Side-chain changes in a minibinder against a PTS EIIB domain

The site on this target, a PTS EIIB type-2 domain-containing protein from Bacillota, poses a problem of mixed chemistry. Isoleucine, leucine, methionine and valine side chains lie among polar groups and charges of both signs, so a partner has to cover greasy surface while compensating for the water it strips from the polar neighbours. All structures here were model-generated, and the effects on binding were predicted from them, with nothing measured.

Target sequence: MAIKKIMAACGSGIGSSLIIRMNVEKTLKAMGRDDIEVFHSTTSDAQKGAADAFVVGKDLEDFVDGLDNVITLDNIVSKQEIETKLKELFDRIGEHYEEN

Starting binder sequence: SNEKDLEDLRDLAEQFIYARKTGGASRKTMLQIVDGLLKYIDDDKLVDEAMAELFAKESEAEQKRKARDLKKNVKAELKKLNQ

Co-folded model of the target and the binder:
């Protein structure tokens, strides 16, 4: 399955999903996957078909329960955590990336 | 390495500036950004280097002013978050 579009989502707090988006974009670029579009939105928009994968803070995991390809972050500014969890997802679904 | 610290600081500074400019992140998100910045913010050389990279198209004088502003604004946000 190809990952083309990732949603970074937060609750109604403005800016948190933007921060997640920025860090996911930088991590994907380091993984050789700057071809993947990342956009930010709210958890209310996080529905099946809205994106190929979803990234949220762990405190919001209940809002994305039941969606495929969900990444929950303990620290949304930790690019190391994001890289680890993106690689784990990509390995599980057979998606390619460059080792850095 | 010093190169990894520089990358971390540059990225956190960019996120901090965006968060303040766009009307702010949540309290939790701003705390995470500020907490990350506090690791580096007292290293004047590293802050100068990060701001020079982030604002490479601006003059050196403007880069140094932004470095001083970053330090001031981080402290102001920390004070606000502790209220």
């Amino acid at each position: 399955m190809a990952i083309k579009k990732i949603m970074a989502a937060c609750g109604s707090g403005i800016g948190s999903s933007l921060i997640i988006r920025m860090n996911v974009e930088k991590t994907l670029k380091a993984m050789g996957r700057d071809d993947i579009e990342v956009f930010h939105s709210t958890t209310s928009d996080a529905q099946k078909g809205a994106a190929d994968a979803f990234v949220v803070g762990k405190d919001l995991e209940d809002f994305v329960d039941g969606l495929d390809n969900v990444i929950t972050l303990d620290n949304i500014v930790s690019k190391q955590e994001i890289e680890t969890k993106l690689k784990e997802l990509f390995d599980r679904i057979g998606e390619h990336y460059e080792e850095n | 390495s010093n190169e990894k610290d520089l990358e971390d600081l540059r990225d956190l500074a960019e996120q901090f500036i965006y968060a303040r400019k766009t009307g702010g992140a949540s309290r939790k998100t701003m705390l995470q950004i500020v907490d990350g910045l506090l690791k580096y913010i007292d290293d004047d050389k590293l802050v100068d280097e990060a701001m020079a990279e982030l604002f490479a198209k601006e003059s050196e004088a403007e880069q140094k002013r932004k470095a001083r502003d970053l330090k001031k604004n981080v402290k102001a946000e920390l004070k606000k978050l502790n209220q």

The 83-residue binder met the target through its first two helices and the loop between them. On helix 1, E7, D11 and E14 faced the target's lysines K26 and K79, while L12, Q15 and Y18 lay against hydrophobic side chains. Binder S26 and T29 hydrogen-bonded to target S16, and binder K28 and Q32 met target loops. This design was the current lead at the outset, and each mutant was made from the lead of the time and compared with it.

The first mutant combined Q15V in helix 1 with Q32R in helix 2, and the modelled interface deteriorated. Binder Q15 had rested against target I19 and M22 and hydrogen-bonded to N23, while binder Q32 had leaned on target N75. Valine cannot make that hydrogen bond, but the mutant could not be placed reliably, and the two effects could not be separated.

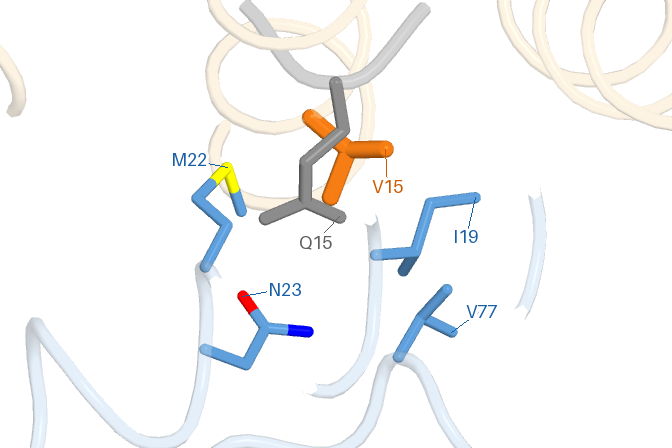
Q15V near target I19, M22, N23 and V77, with the old side chain in gray, the new one in orange and target residues in blue. Each close-up shows one of several predicted models, with close polar atoms joined by dashes; the text follows the consensus of the predictions, so the two can differ.

Q15R together with I33K was expected to reduce affinity. Binder I33, in helix 2, had only grazed target I19 and V77. Both mutations brought long, positive side chains toward a largely hydrophobic patch, a plausible cost, although no dependable binding geometry emerged to confirm it.

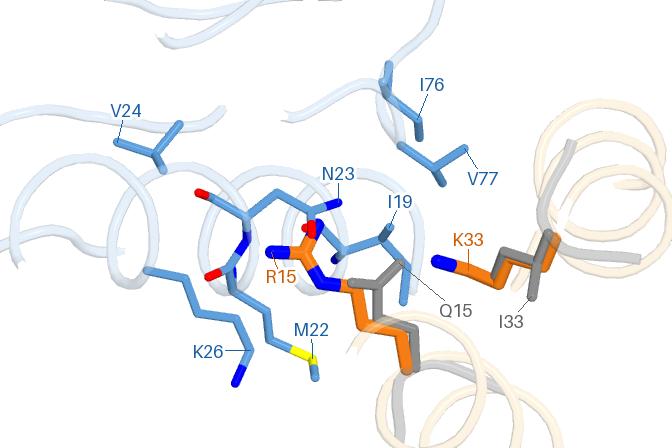
Q15R and I33K, laid onto the earlier design's pose, with target residues including I19, M22, N23 and V77.

With D11Q, in helix 1, the modelled interface deteriorated. The aspartate had lain against target K26 and formed salt bridges with both K26 and K79. Where the glutamine would sit was uncertain, but removing a negative charge from between these lysines is the simplest explanation.

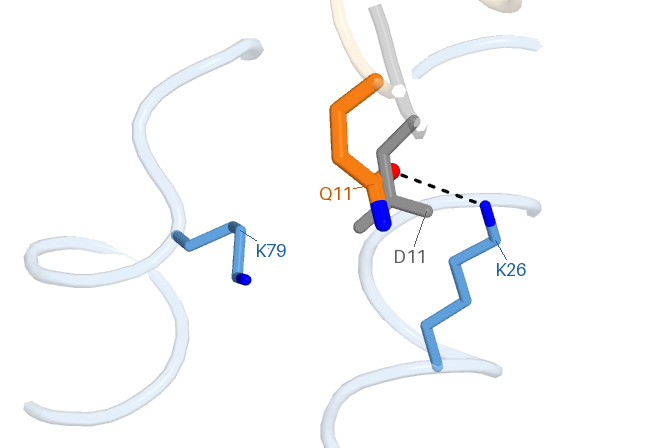
D11Q with target K26 and K79.

I33F lowered the predicted affinity. The isoleucine's light touch on target I19 and V77 might suggest room for a larger hydrophobic group, yet the phenylalanine mutant had no well-defined position on the target. A rigid aromatic ring may be the wrong shape for that space.

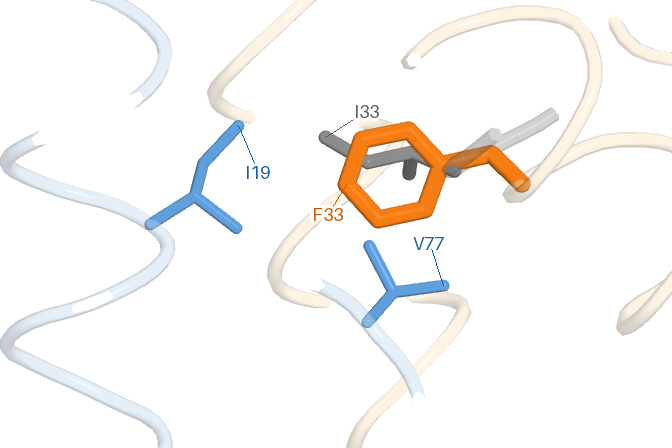
I33F beside target I19 and V77.

Pairing D11S with Q15T made the modelled interface worse. Serine lacks the charge with which binder D11 had engaged target K26 and K79, and threonine, branched close to the backbone, may not reach target N23 as the glutamine's amide had. With no trustworthy model of the complex, either mutation could have been responsible.

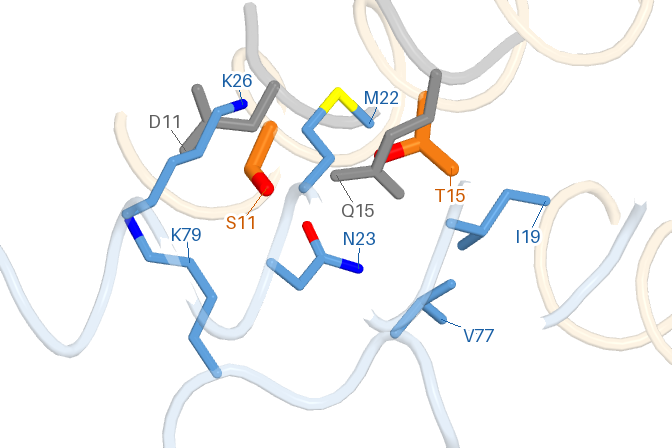
D11S and Q15T with target I19, M22, N23, K26, V77 and K79.

Q15N was expected to enhance affinity greatly, and this mutant became the current lead. Asparagine kept the hydrogen bond to target N23 and the packing against I19, but gave up the contact with M22. The contacts alone do not explain so large a gain. One possibility is that the same amide, on a side chain shorter by a methylene, fitted the gap with less strain and had less flexibility to lose on binding.

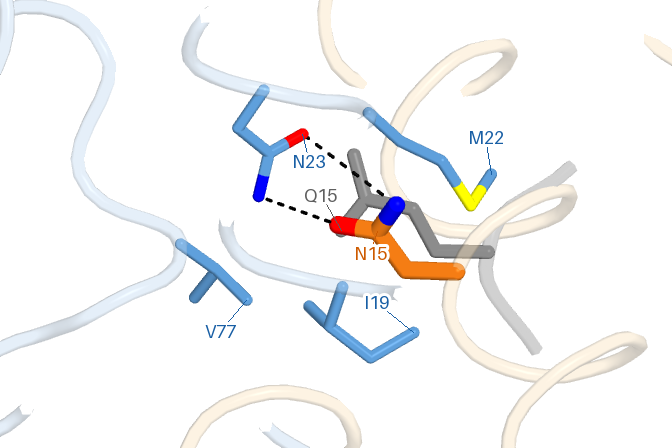
Q15N among target I19, M22, N23 and V77.

The modelled interface deteriorated sharply with D8I. In the current lead, this helix 1 aspartate formed a salt bridge with target K79. The mutant could not be positioned with confidence, but isoleucine offers nothing to a lysine's charged tip, so the lost ion pair is a likely cause.

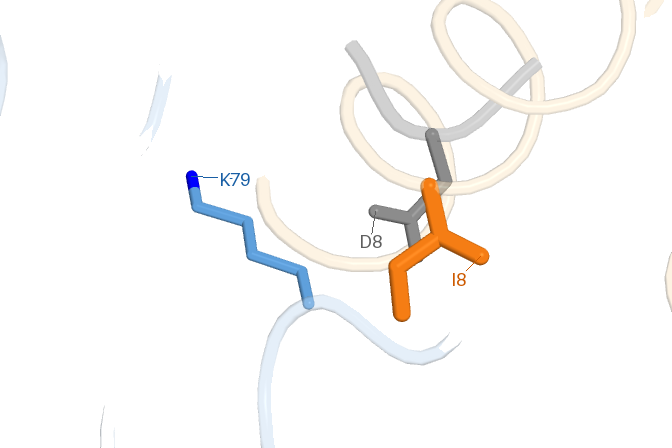
D8I and target K79.

K28R, in helix 2, improved the modelled interface and was carried forward with Q15N. The lysine had only brushed target D59 and D74 in the preceding lead. Arginine lay against D59, formed a salt bridge with it and donated a hydrogen bond to the backbone of D74. Since the charge was unchanged, the advantage probably came from the broad guanidinium group, which can engage several acceptors at once. Elsewhere, binder A19 settled against target I19, and binder S26 gained a backbone hydrogen bond to target S16.

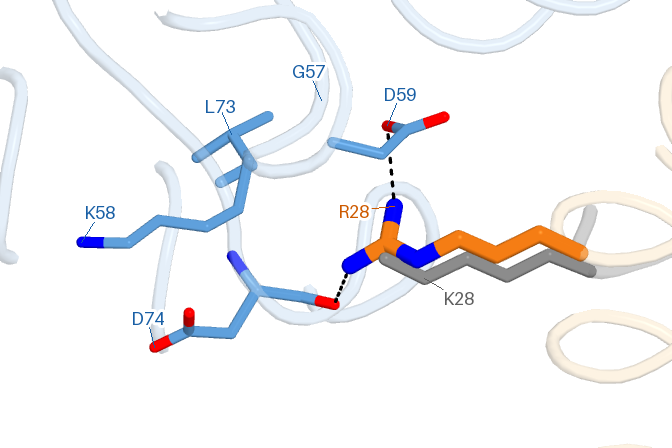
K28R with target G57, K58, D59, L73 and D74.

A mutant carrying L12A in helix 1 and G24S in the following loop was expected to reduce affinity severely. Binder L12 had covered target V77, and binder G24 had made glancing contact with target S12, I14 and G15. Alanine would remove hydrophobic bulk, and serine could crowd the loop or alter its turn. No convincing arrangement was obtained, and neither mutation was tried alone.

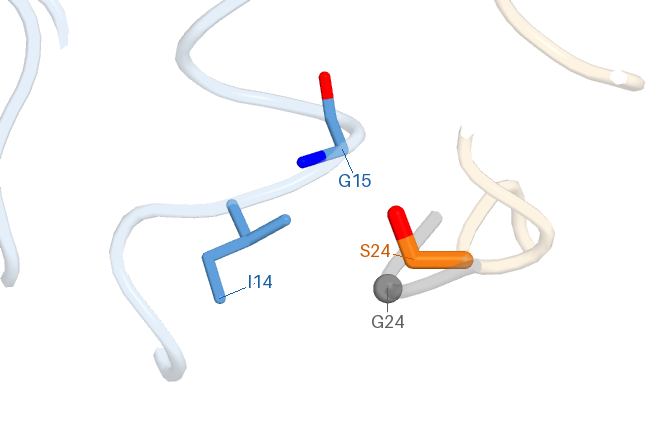
G24S near target I14 and G15.

N15M caused a large drop in predicted affinity. The asparagine had touched target I19 and hydrogen-bonded to N23, whereas the methionine mutant's placement was unresolved. Methionine is longer and has no amide, so it may have both crowded the site and left target N23 without a partner.

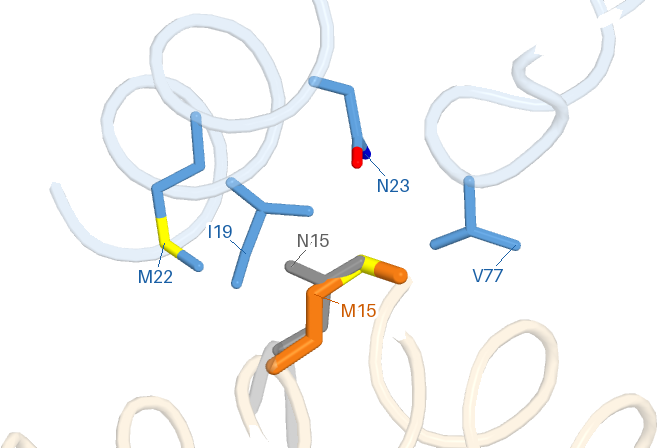
N15M with target I19, M22, N23 and V77.

Shortening a helix 1 acid with E14D was expected to reduce affinity. Aspartate preserved the salt bridge to target K26 but lost the glutamate's packing against M22, and a new contact between binder I33 and target I19 did not make up for it. Glutamate seems to have contributed through its aliphatic stem as well as its charge.

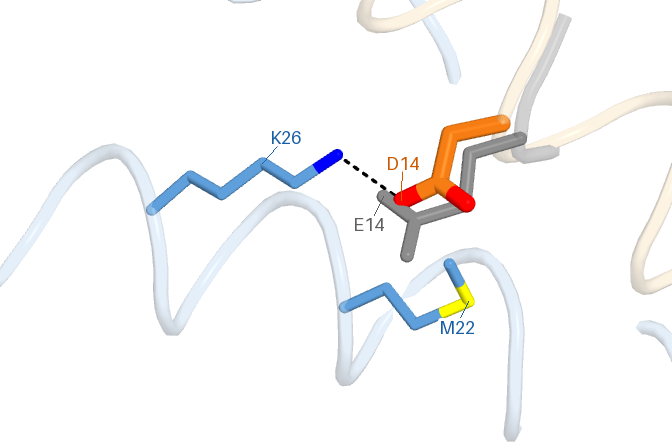
E14D beside target M22 and K26.

T29N, in helix 2, gave a poorer modelled interface. Like threonine, asparagine hydrogen-bonded to target S16 and touched I76, but it no longer packed against S16. Binder A25 lost its contact with target G15, binder S26 its backbone hydrogen bond to target S16, and binder R28 its packing against target D59. In exchange, binder T22 bonded to the backbone of target I14 and binder I33 reached target I19. The pattern suggests that the neighbouring loop was seated less well.

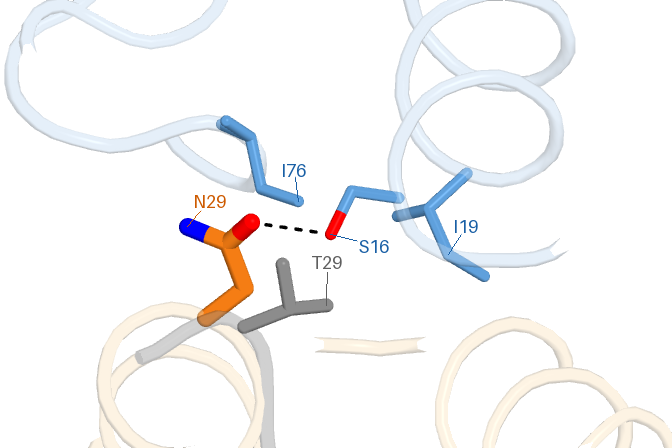
T29N with target S16, I19 and I76.

When E7R and E14Q were introduced together, the modelled interface deteriorated markedly. Binder E7 had formed a salt bridge with target K79, and arginine put a like charge beside that lysine. Binder Q14 still lay against target M22 but offered K26 a neutral hydrogen bond in place of a salt bridge. Packing of binder Y18 on target L18 and binder A19 on target I19 also disappeared. Both mutations eroded charge complementarity, though their separate shares are unknown.

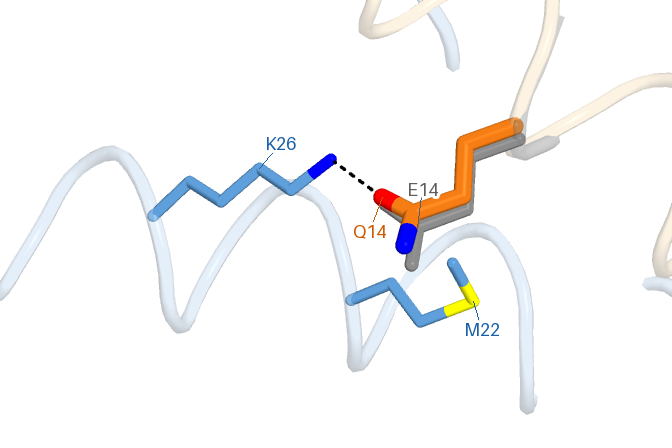
E14Q with target M22 and K26.

N15Y was expected to reduce affinity substantially. Tyrosine retained a hydrogen bond to target N23 and spread across I19, M22, N23 and V77, which locally looked richer than the asparagine's fit. However, binder Y18, A19 and A25 lost their contacts with target M22, I19 and G15, respectively. The ring probably acted as a wedge, gaining its own contacts at its neighbours' expense.

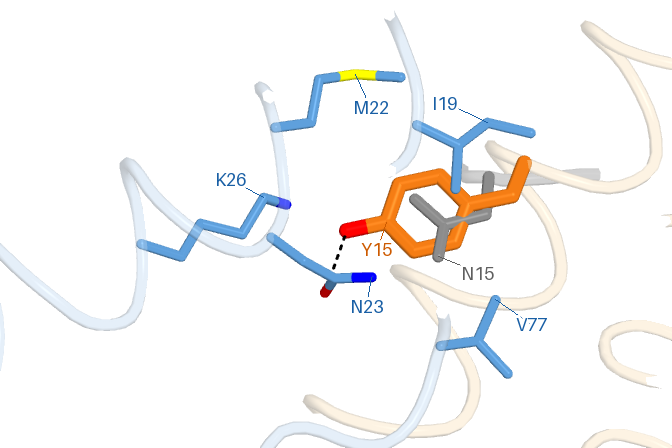
N15Y among target I19, M22, N23, K26 and V77.

Predicted affinity fell steeply for E14K combined with N15L. The first mutation reversed the charge that had paired with target K26, and the second replaced the amide that had bonded to target N23 with a hydrocarbon of similar size. Either could be costly, and the complex was too uncertain to show new contacts.

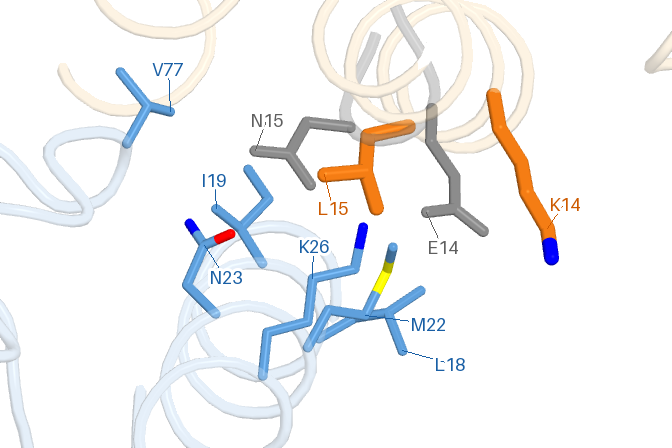
E14K and N15L with target L18, I19, M22, N23, K26 and V77.

With T29M the modelled interface deteriorated badly. Threonine had hydrogen-bonded to target S16 while fitting against S16 and I76. The mutant found no reliable seat on the target, perhaps because methionine has no hydroxyl and needs more room.

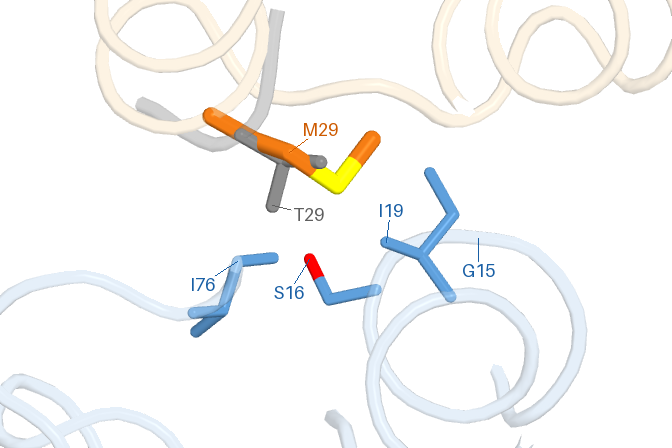
T29M near target G15, S16, I19 and I76.

A61K left the expected affinity essentially unchanged and was not kept. This position lies in binder helix 4, and neither alanine nor lysine made any persistent contact with the target.

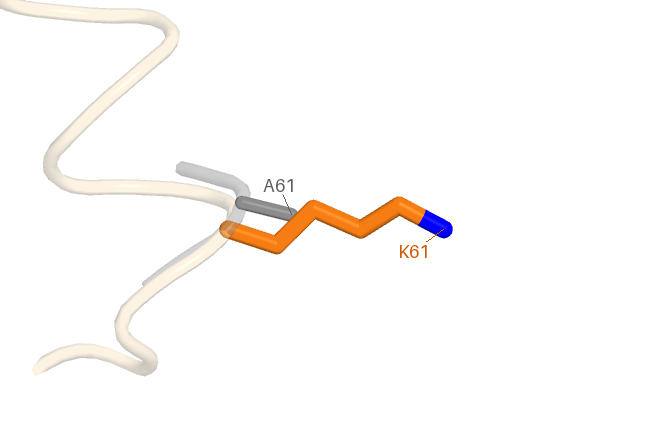
A61K, with no target residue close enough to be drawn.

A large loss of affinity was predicted for T29I. Isoleucine shares threonine's branching and still touched target I76, but the hydrogen bond and packing with S16 were gone. So were the backbone bond from binder S26 to target S16 and the contacts of binder A19 and A25 with target I19 and G15. Asparagine had kept the hydrogen bond and cost less than isoleucine or methionine, which suggests that polarity mattered most here and compact shape added to it.

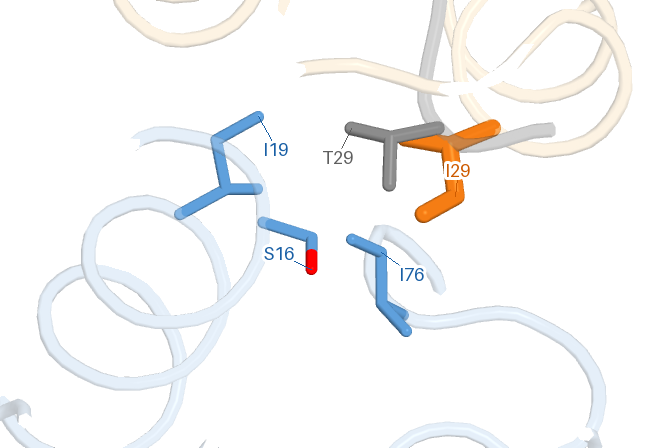
T29I with target S16, I19 and I76.

Y18V and T22V, both in helix 1, were together expected to enhance affinity, and the pair was kept. Tyrosine had lain against target L18 and M22, and the smaller valine held both contacts while adding I19. Binder T22 had only skimmed target I14, G15 and L18, whereas valine, with a methyl in place of the hydroxyl, packed against I14 and L18. Binder I33 also closed onto target I19. Compact aliphatic groups appear to suit this hydrophobic stretch of target helix, but the gain cannot be assigned to either mutation alone.

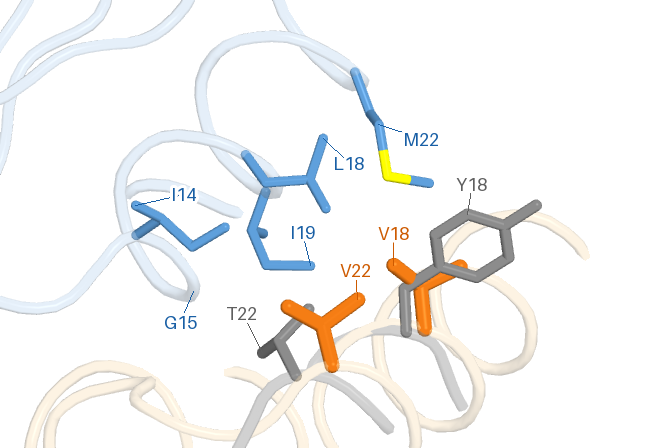
Y18V and T22V with target I14, G15, L18, I19 and M22.

The best design overall carried Q15N, Y18V, T22V and K28R, and its confidently modelled interface was far better than that of the starting binder.

Final binder sequence: SNEKDLEDLRDLAENFIVARKVGGASRRTMLQIVDGLLKYIDDDKLVDEAMAELFAKESEAEQKRKARDLKKNVKAELKKLNQ

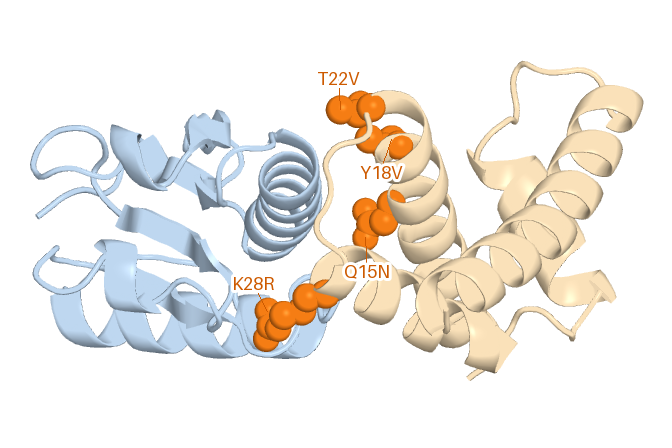
The whole final complex, with the target in pale blue, the binder in pale orange and the side chains that differ from the start as orange spheres.

Against this target, the predictions favor acidic side chains at binder positions 7, 8, 11 and 14, facing target K26 and K79, with glutamate at 14 so that it also reaches target M22. The hydrophobic surface of target I14, L18, I19, M22 and V77 was best covered by aliphatic binder residues: leucine at 12, valines at 18 and 22, alanine at 19 and isoleucine at 33. The evidence for positions 7, 12, 18 and 22 comes from paired mutations, and that for 19 from contacts alone.

The polar positions appear to need a close match in size. The models prefer asparagine at binder position 15 for target N23, threonine at 29 for target S16, and arginine at 28 for target D59 and the D74 backbone. Binder S26 supports these by bonding to target S16, as does binder Q32 through the backbone of target D74 and I76. The predictions argue against neutralizing or reversing the acids opposite the lysines, placing long or hydrophobic side chains at 15 or 29, and putting an aromatic ring at 33. Extra contacts at one position are unlikely to help if they lift its neighbours off the target.